Side-chain swaps in a minibinder against a bacterial YjbQ family protein

The target is a bacterial YjbQ family protein: MESFTVDTPGRDGMVEITDRVAQAISRSARRGGVAQIFVMHTTAGLCVNENADPDVVHDLLKEFDRLFPWEQPFHRHAEGNTAAHAKAILTGNSIAVPLRRNGRLDLGTWQGIYLCEFDGPRTRTVKVVVLEEANDDKID

The starting minibinder is: SEDERRYSRPLSEPRAEAALRQLALFGEDMANGDFTDADRAEARDLILALIYGAGISEEEIYQTVLEGANGNEDAAREVMRQ

The predicted pose of the binder on its target:
């Protein structure tokens, strides 16, 4: 199991962590399998999304704010960050990414792994577990 | 042509760069015997998007794949095969 931290710059943001995940698994992934990735917080999430156009990130953050305005009259949570909890549930706090036989993350051409900050700026912890294929690697 | 119409959407510079990087990785994958039918379908889409959506020549694409294949010309030609 590997872990690393990410410093997030603002209240809402998406930080690409693809290279950090690849680095974290480079010591263990050898024969394919799955990288299981988990963010250790209730107000941050994870997703796979387009990393080639920053406008996608901008538009998505706006969509999240439209769905979950920061303040609502029915919010009772003392910290006032219920919107961040809702956004984190929407994205989820874990993802699984397949690995190629050489251990490379098997992402589509324009896919990146993002840590989604919804209540920053903060330092966020990400854990990565590699589940290796238990298969027929004795074949010629 | 049908390919020209299907792939005429402009491909931004960052997307073109990502497409070339992926094709180089496919060159390596082909040379190592780890290139699937799904990879072939994606390679075809990327090649056509580069040609019609970014104006990148087939020769430039081939050289990128060849570099990824570490000079293995047979692997590079196979990735480029329609």
């Amino acid at each position: 199991m590997e872990s690393f931290t990410v410093d997030t710059p603002g209240r809402d943001g998406m930080v690409e962590i693809t290279d950090r995940v690849a680095q974290a698994i480079s010591r263990s992934a050898r024969r394919g399998g799955v990288a299981q990735i988990f963010v250790m917080h209730t107000t941050a999430g994870l997703c796979v999304n387009e990393n080639a156009d920053p406008d996608v990130v901008h538009d998505l953050l706006k969509e999240f704010d439209r769905l979950f305005p920061w303040e609502q009259p029915f919010h009772r949570h003392a910290e006032g960050n219920t919107a961040a909890h809702a956004k984190a549930i929407l994205t989820g706090n874990s993802i699984a990414v397949p690995l190629r036989r050489n251990g490379r993350l098997d992402l589509g051409t324009w896919q990146g792994i993002y840590l989604c900050e919804f209540d920053g700026p903060r330092t966020r912890t990400v854990k990565v577990v590699v589940l290796e294929e238990a298969n027929d690697d004795k074949i010629d | 042509s049908e390919d020209e119409r299907r792939y005429s959407r402009p491909l931004s510079e960052p997307r073109a760069e990502a497409a070339l990087r992926q094709l180089a990785l496919f060159g390596e994958d082909m040379a190592n015997g780890d290139f699937t039918d799904a990879d072939r379908a994606e390679a075809r889409d990327l090649i056509l998007a580069l040609i019609y959506g970014a104006g990148i020549s087939e020769e430039e694409i081939y050289q990128t794949v060849l570099e990824g294949a570490n000079g293995n010309e047979d692997a590079a030609r196979e990735v480029m095969r329609q």

Nothing here comes from experiment: the structures and the effects on binding are all computational predictions.

1. We begin with two swaps in the binder, A18→Q and D34→S. A18, in helix 2, rests on target W110, while loop residue D34 forms a salt bridge with target R100 and lies against R101. The pair is predicted to weaken affinity, so the starting design remains our reference, the best design so far. No reliable pose emerges. Losing the aspartate's charge may matter, but either swap could be responsible.

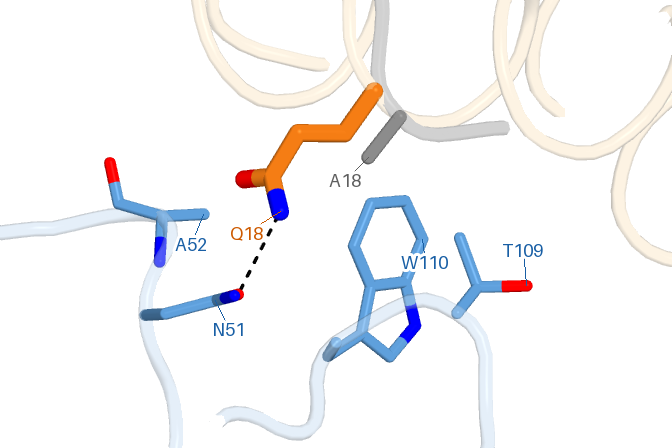
A18→Q near target N51, A52, T109 and W110, with the old side chain gray, the new one orange and target residues blue. These views use one predicted model apiece and draw its polar contacts as dashes; only those that persist from model to model count as bonds in the text.

2. Next come A18→S, again beside target W110, and L25→E, at a helix 2 leucine that leans on target R104. Predicted binding drops sharply, and we keep neither. The binder's placement is uncertain, though making both nonpolar contacts polar is a plausible cost.

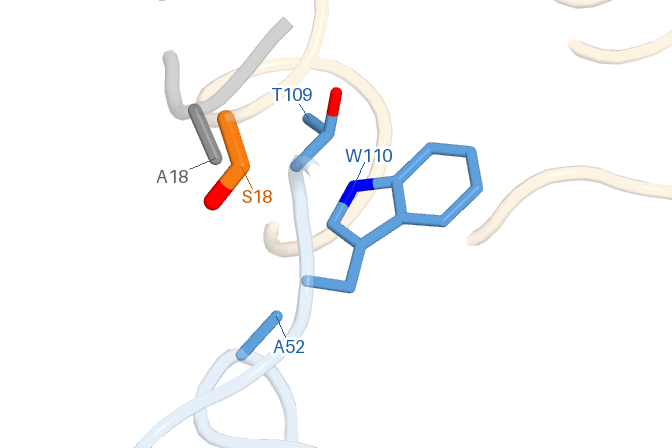
A18→S near target A52, T109 and W110.

3. Now take A18→L with L46→F. Both old residues touch target W110, and L46, in helix 3, also meets target T109. Grafting these onto the reference greatly loosens its modelled grip, so both are set aside. Without a dependable pose, we cannot tell which larger side chain causes trouble.

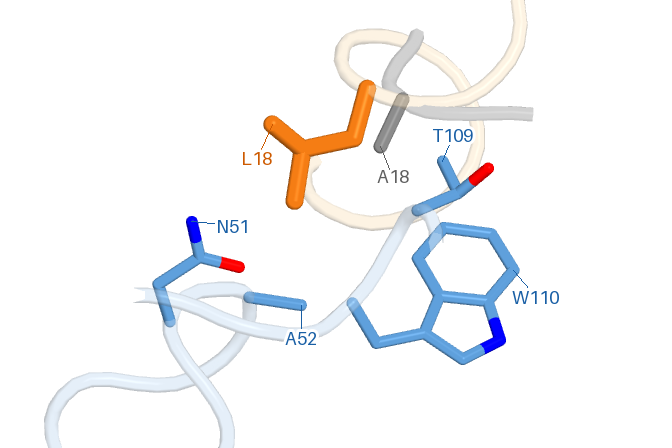
A18→L near target N51, A52, T109 and W110.

4. This variant combines A18→L with L25→N, at the positions touching target W110 and R104 respectively. By prediction, it probably binds more strongly, and it becomes the reference. L18 spans target N51, A52 and W110, while N25 stays against R104. Binder R15 also reaches target A52, and binder Q22 gains a hydrogen bond to the backbone of target L107, although binder D34 loses its salt bridge. Leucine may fill space that alanine leaves empty, but the gain belongs to the pair. In hindsight, L46→F looks the likelier problem in variant 3.

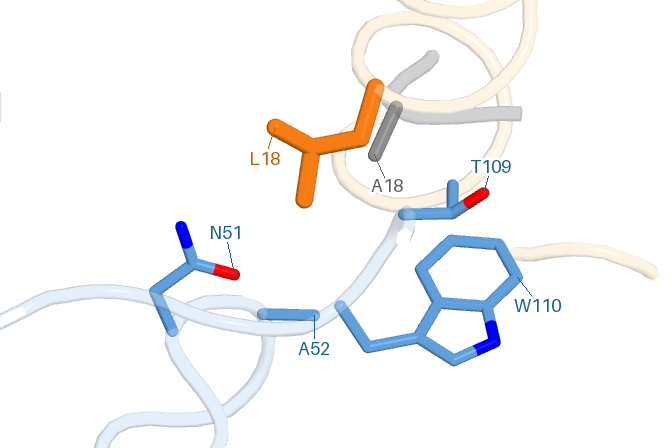
A18→L beside target N51, A52, T109 and W110.

5. Consider R15→Y and D39→E. R15, in helix 2, pairs with target E50 and touches A52 and W110; D39, in helix 3, pairs with target R100. Affinity is estimated to be close to that of the reference, which stays. Y15 hydrogen-bonds to target E50 and extends its packing to D53, while E39 preserves the salt bridge. Each replacement seems able to do much of its predecessor's job.

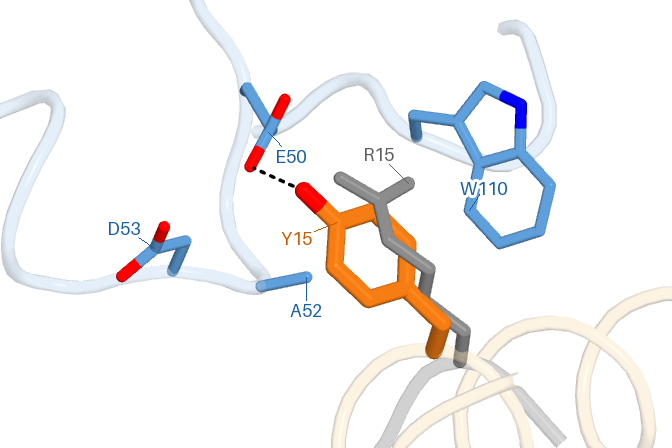
R15→Y near target E50, A52, D53 and W110.

6. Here we have D29→Y and D34→W. D29, in helix 2, forms salt bridges with target R100 and R104, and D34 hydrogen-bonds to target R100 and R101. The variant is predicted to be a worse binder, and we leave it behind. Y29 lies against target R100, and W34 against target R101 and N102. Aromatic packing apparently fails to repay the lost charge pairing and hydrogen bonds.

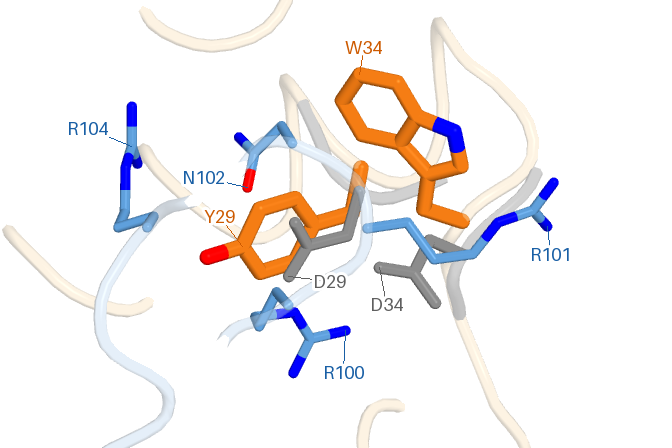
D34→W and D29→Y near target R100, R101, N102 and R104.

7. The single swap L46→K changes the leucine resting on target T109 and W110. Note that it greatly weakens predicted affinity, so L46 stays. There is no trustworthy pose to inspect, but a charged amine is probably costly to bury where leucine meets the tryptophan ring.

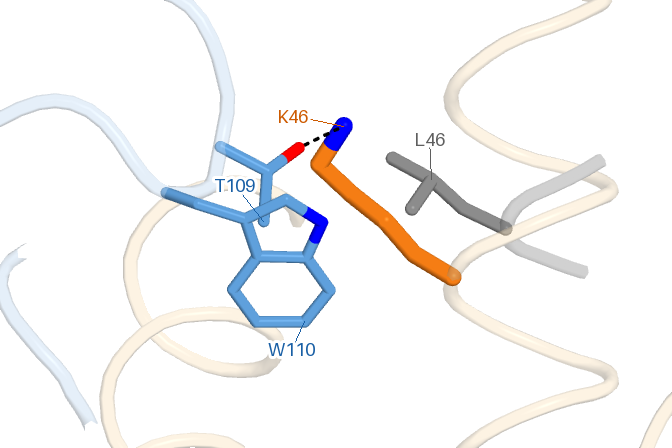
L46→K near target T109 and W110.

8. Next are D29→N and E42→L. D29 pairs with target R100 and R104, while E42, in helix 3, hydrogen-bonds to the side chain and backbone of target T109. Computed binding falls steeply, and the reference holds. N29 still touches target R100, without the salt bridges, and L42 only grazes target T109. Losing either carboxylate could explain the result.

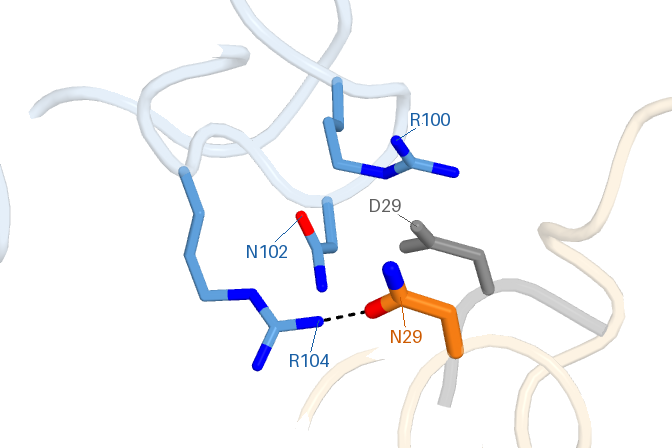
D29→N near target R100, N102 and R104.

9. A31→E alters a helix 2 residue that has no lasting contact with the target. Adding it to the reference leaves the predicted grip about the same, and we retain alanine. The glutamate finds no steady partner either, which is probably why its charge makes so little difference.

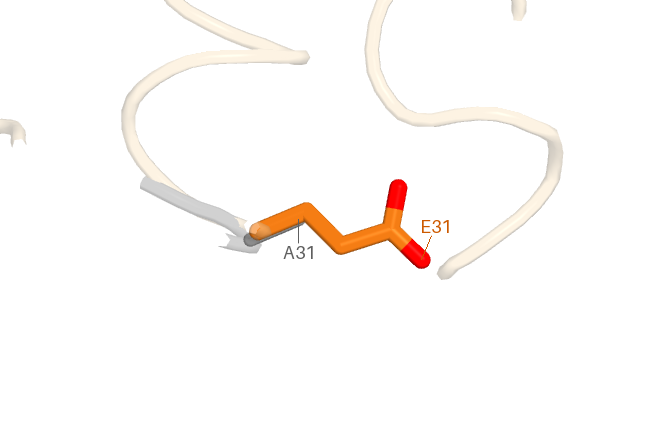
A31→E, with no target residue near enough to draw.

10. Now come N25→D and D34→E. N25 sits against target R104, and D34 against target R100 and R101. This variant is expected to bind far less strongly and is discarded. D25 does form a salt bridge with target R104, but E34 loses the hydrogen bond to the backbone of target R101, and binder Q22, E28 and G33 lose hydrogen bonds too. An attractive new charge pair may come at the expense of the surrounding network.

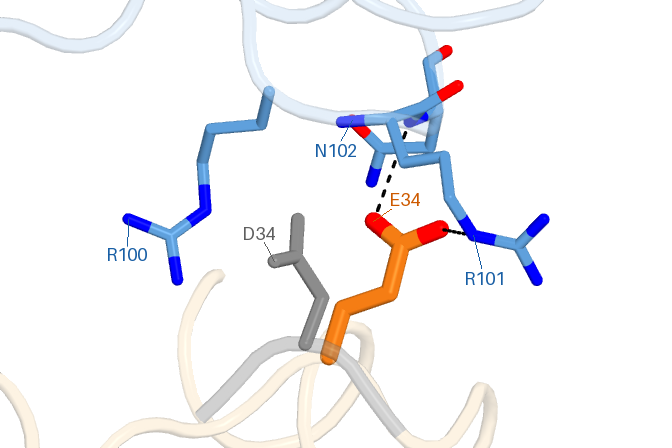
D34→E near target R100, R101 and N102.

11. Take L18→K and N25→Q. L18 covers target N51, A52 and W110, and N25 meets target R104. Estimated affinity is lower than that of the reference, so neither is kept. Both new residues keep the same neighbours, yet binder R15 leaves target A52, and binder Q22 and E28 lose hydrogen bonds. The longer side chains may nudge helix 2 out of position.

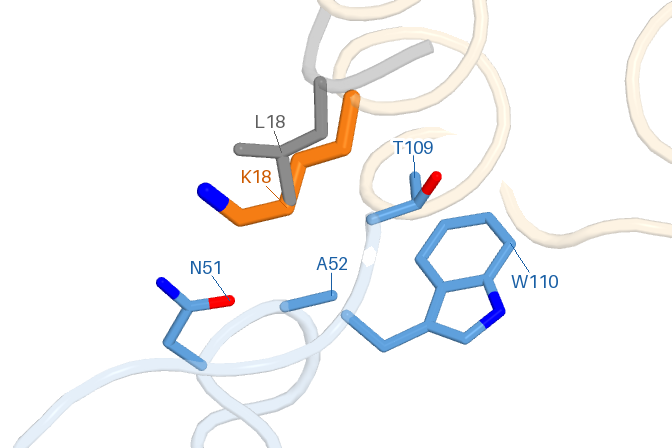
L18→K near target N51, A52, T109 and W110.

12. R21→K and F26→Y both lie in helix 2, where R21 has no regular target partner and F26 just brushes target R100. The variant is predicted to be a better binder and becomes the reference. K21 only skims target D19, Y26 remains marginal at target R100, and binder E42 loses its bond to the backbone of target T109. These contacts do not explain the gain.

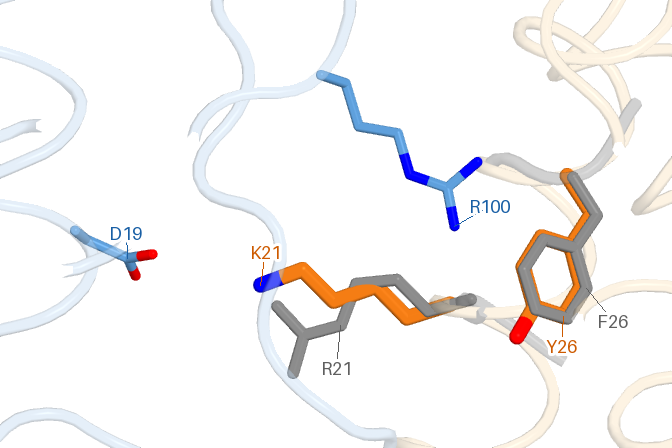
R21→K and F26→Y near target D19 and R100.

13. We turn to K21→M and E42→F. K21 lightly touches target D19, and E42 still hydrogen-bonds to target T109. Together the swaps severely weaken predicted affinity, and both are dropped. Neither new residue holds a target contact, and binder Q22 loses its bond to target L107. As in variant 8, a nonpolar side chain at 42 cannot supply the hydrogen bond, though K21→M may contribute.

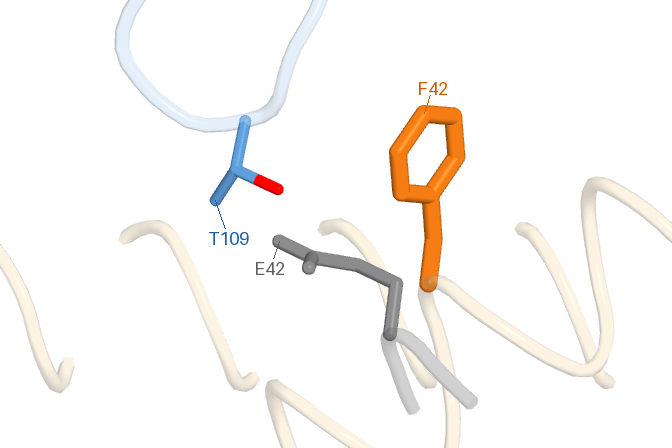
E42→F near target T109.

14. L18→A and N25→L restore the starting residues, where L18 touches target N51, A52 and W110 and N25 touches target R104. Modelled binding drops a long way, so the reference stands. L25 still meets target R104, but A18 scarcely reaches target T109 and W110, and binder Q22 and E28 lose hydrogen bonds. This supports our reading of variant 4, again without separating the swaps.

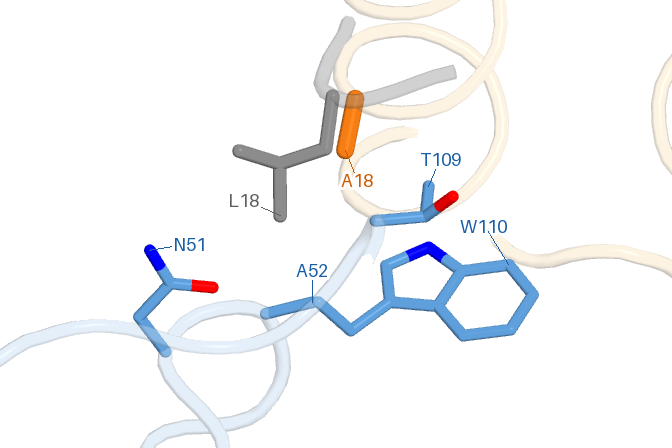
L18→A near target N51, A52, T109 and W110.

15. P14→L replaces a proline early in helix 2 that has only glancing contact with target A52. Grafting it onto the reference improves the predicted grip, and we carry it forward. L14 now settles against target A52. This swap earns the credit alone, probably because leucine reaches farther toward that small nonpolar side chain.

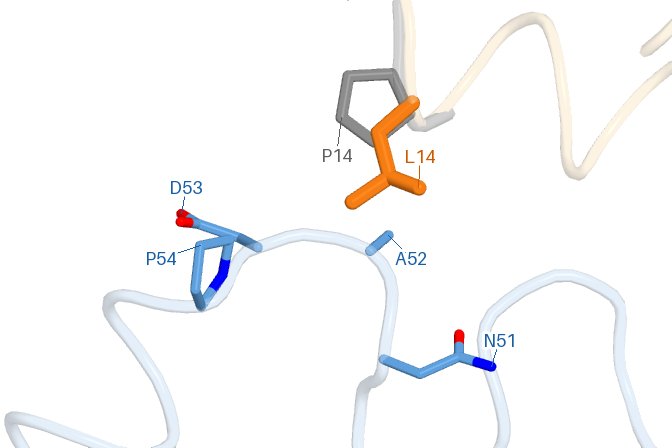
P14→L near target N51, A52, D53 and P54.

16. Now consider Q22→I and N25→D. Q22, in helix 2, hydrogen-bonds to the backbone of target L107 and touches T109, while N25 lies on target R104. The variant is computed to bind much less strongly and is not kept. Its pose is unresolved. Isoleucine's side chain cannot make glutamine's hydrogen bond, but N25→D also appears in variant 10, so both are suspects.

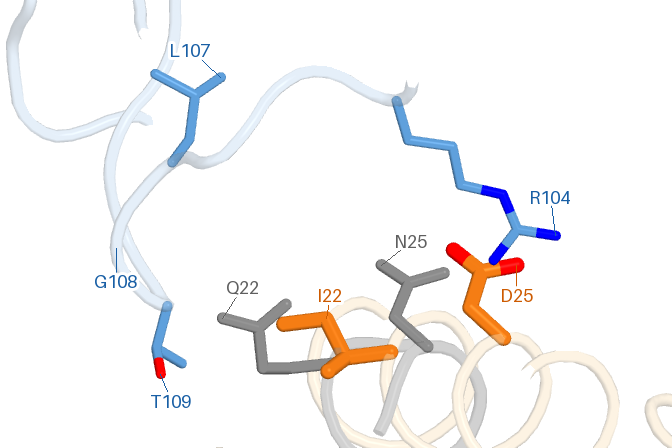
Q22→I and N25→D near target R104, L107, G108 and T109.

17. Here the swaps are G33→A and D39→V. Loop residue G33 hydrogen-bonds through its backbone to target R101, and D39 pairs with target R100. Estimated affinity is far below that of the reference, which we keep. Neither replacement steadily contacts the target. Binder N25 and E28 shift to target R100, and binder K21 loses the salt bridge it makes with target D19 in the current reference. Lost loop flexibility, lost charge or both may reseat the binder.

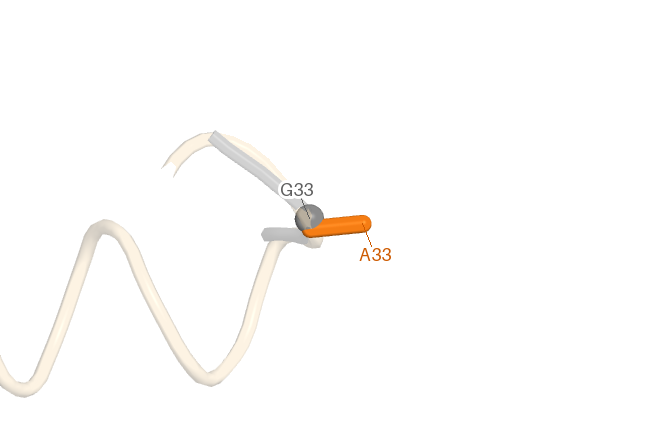
G33→A, with the old binder laid onto the new pose and no target residue near enough to draw.

The best design overall carries P14→L, A18→L, R21→K, L25→N and F26→Y. It is predicted to bind far better than the starting design, and its interface is modelled with confidence.

Its sequence is: SEDERRYSRPLSELRAELALKQLANYGEDMANGDFTDADRAEARDLILALIYGAGISEEEIYQTVLEGANGNEDAAREVMRQ

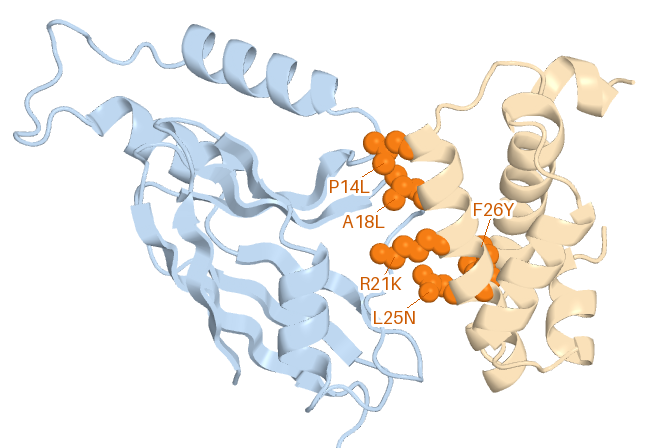
The whole final complex, with the target pale blue, the binder pale orange and side chains that differ from the start as orange spheres.

So what does this target want? Around target N51, A52, T109 and W110, the predictions favor nonpolar packing from leucines at binder positions 14, 18 and 46. Binder position 15 appears to suit a large side chain that can also bond to target E50, either arginine or tyrosine.

Facing target R100, R101 and R104, they favor aspartates at binder positions 29 and 34, either acidic residue at 39, and glycine at 33. Hydrogen bonds complete the interface, from binder Q22 to the backbone of target L107, binder E28 to target N102, and binder E42 to target T109. Binder N25 is favored alongside L18, as is K21 alongside Y26.

The predictions argue most directly against lysine at binder position 46. The other warnings come from paired swaps and are less certain: avoid phenylalanine at 46, small or polar residues at 18, acids at 25, nonpolar residues at 22 or 42, and removal of the carboxylates that face the target's arginines.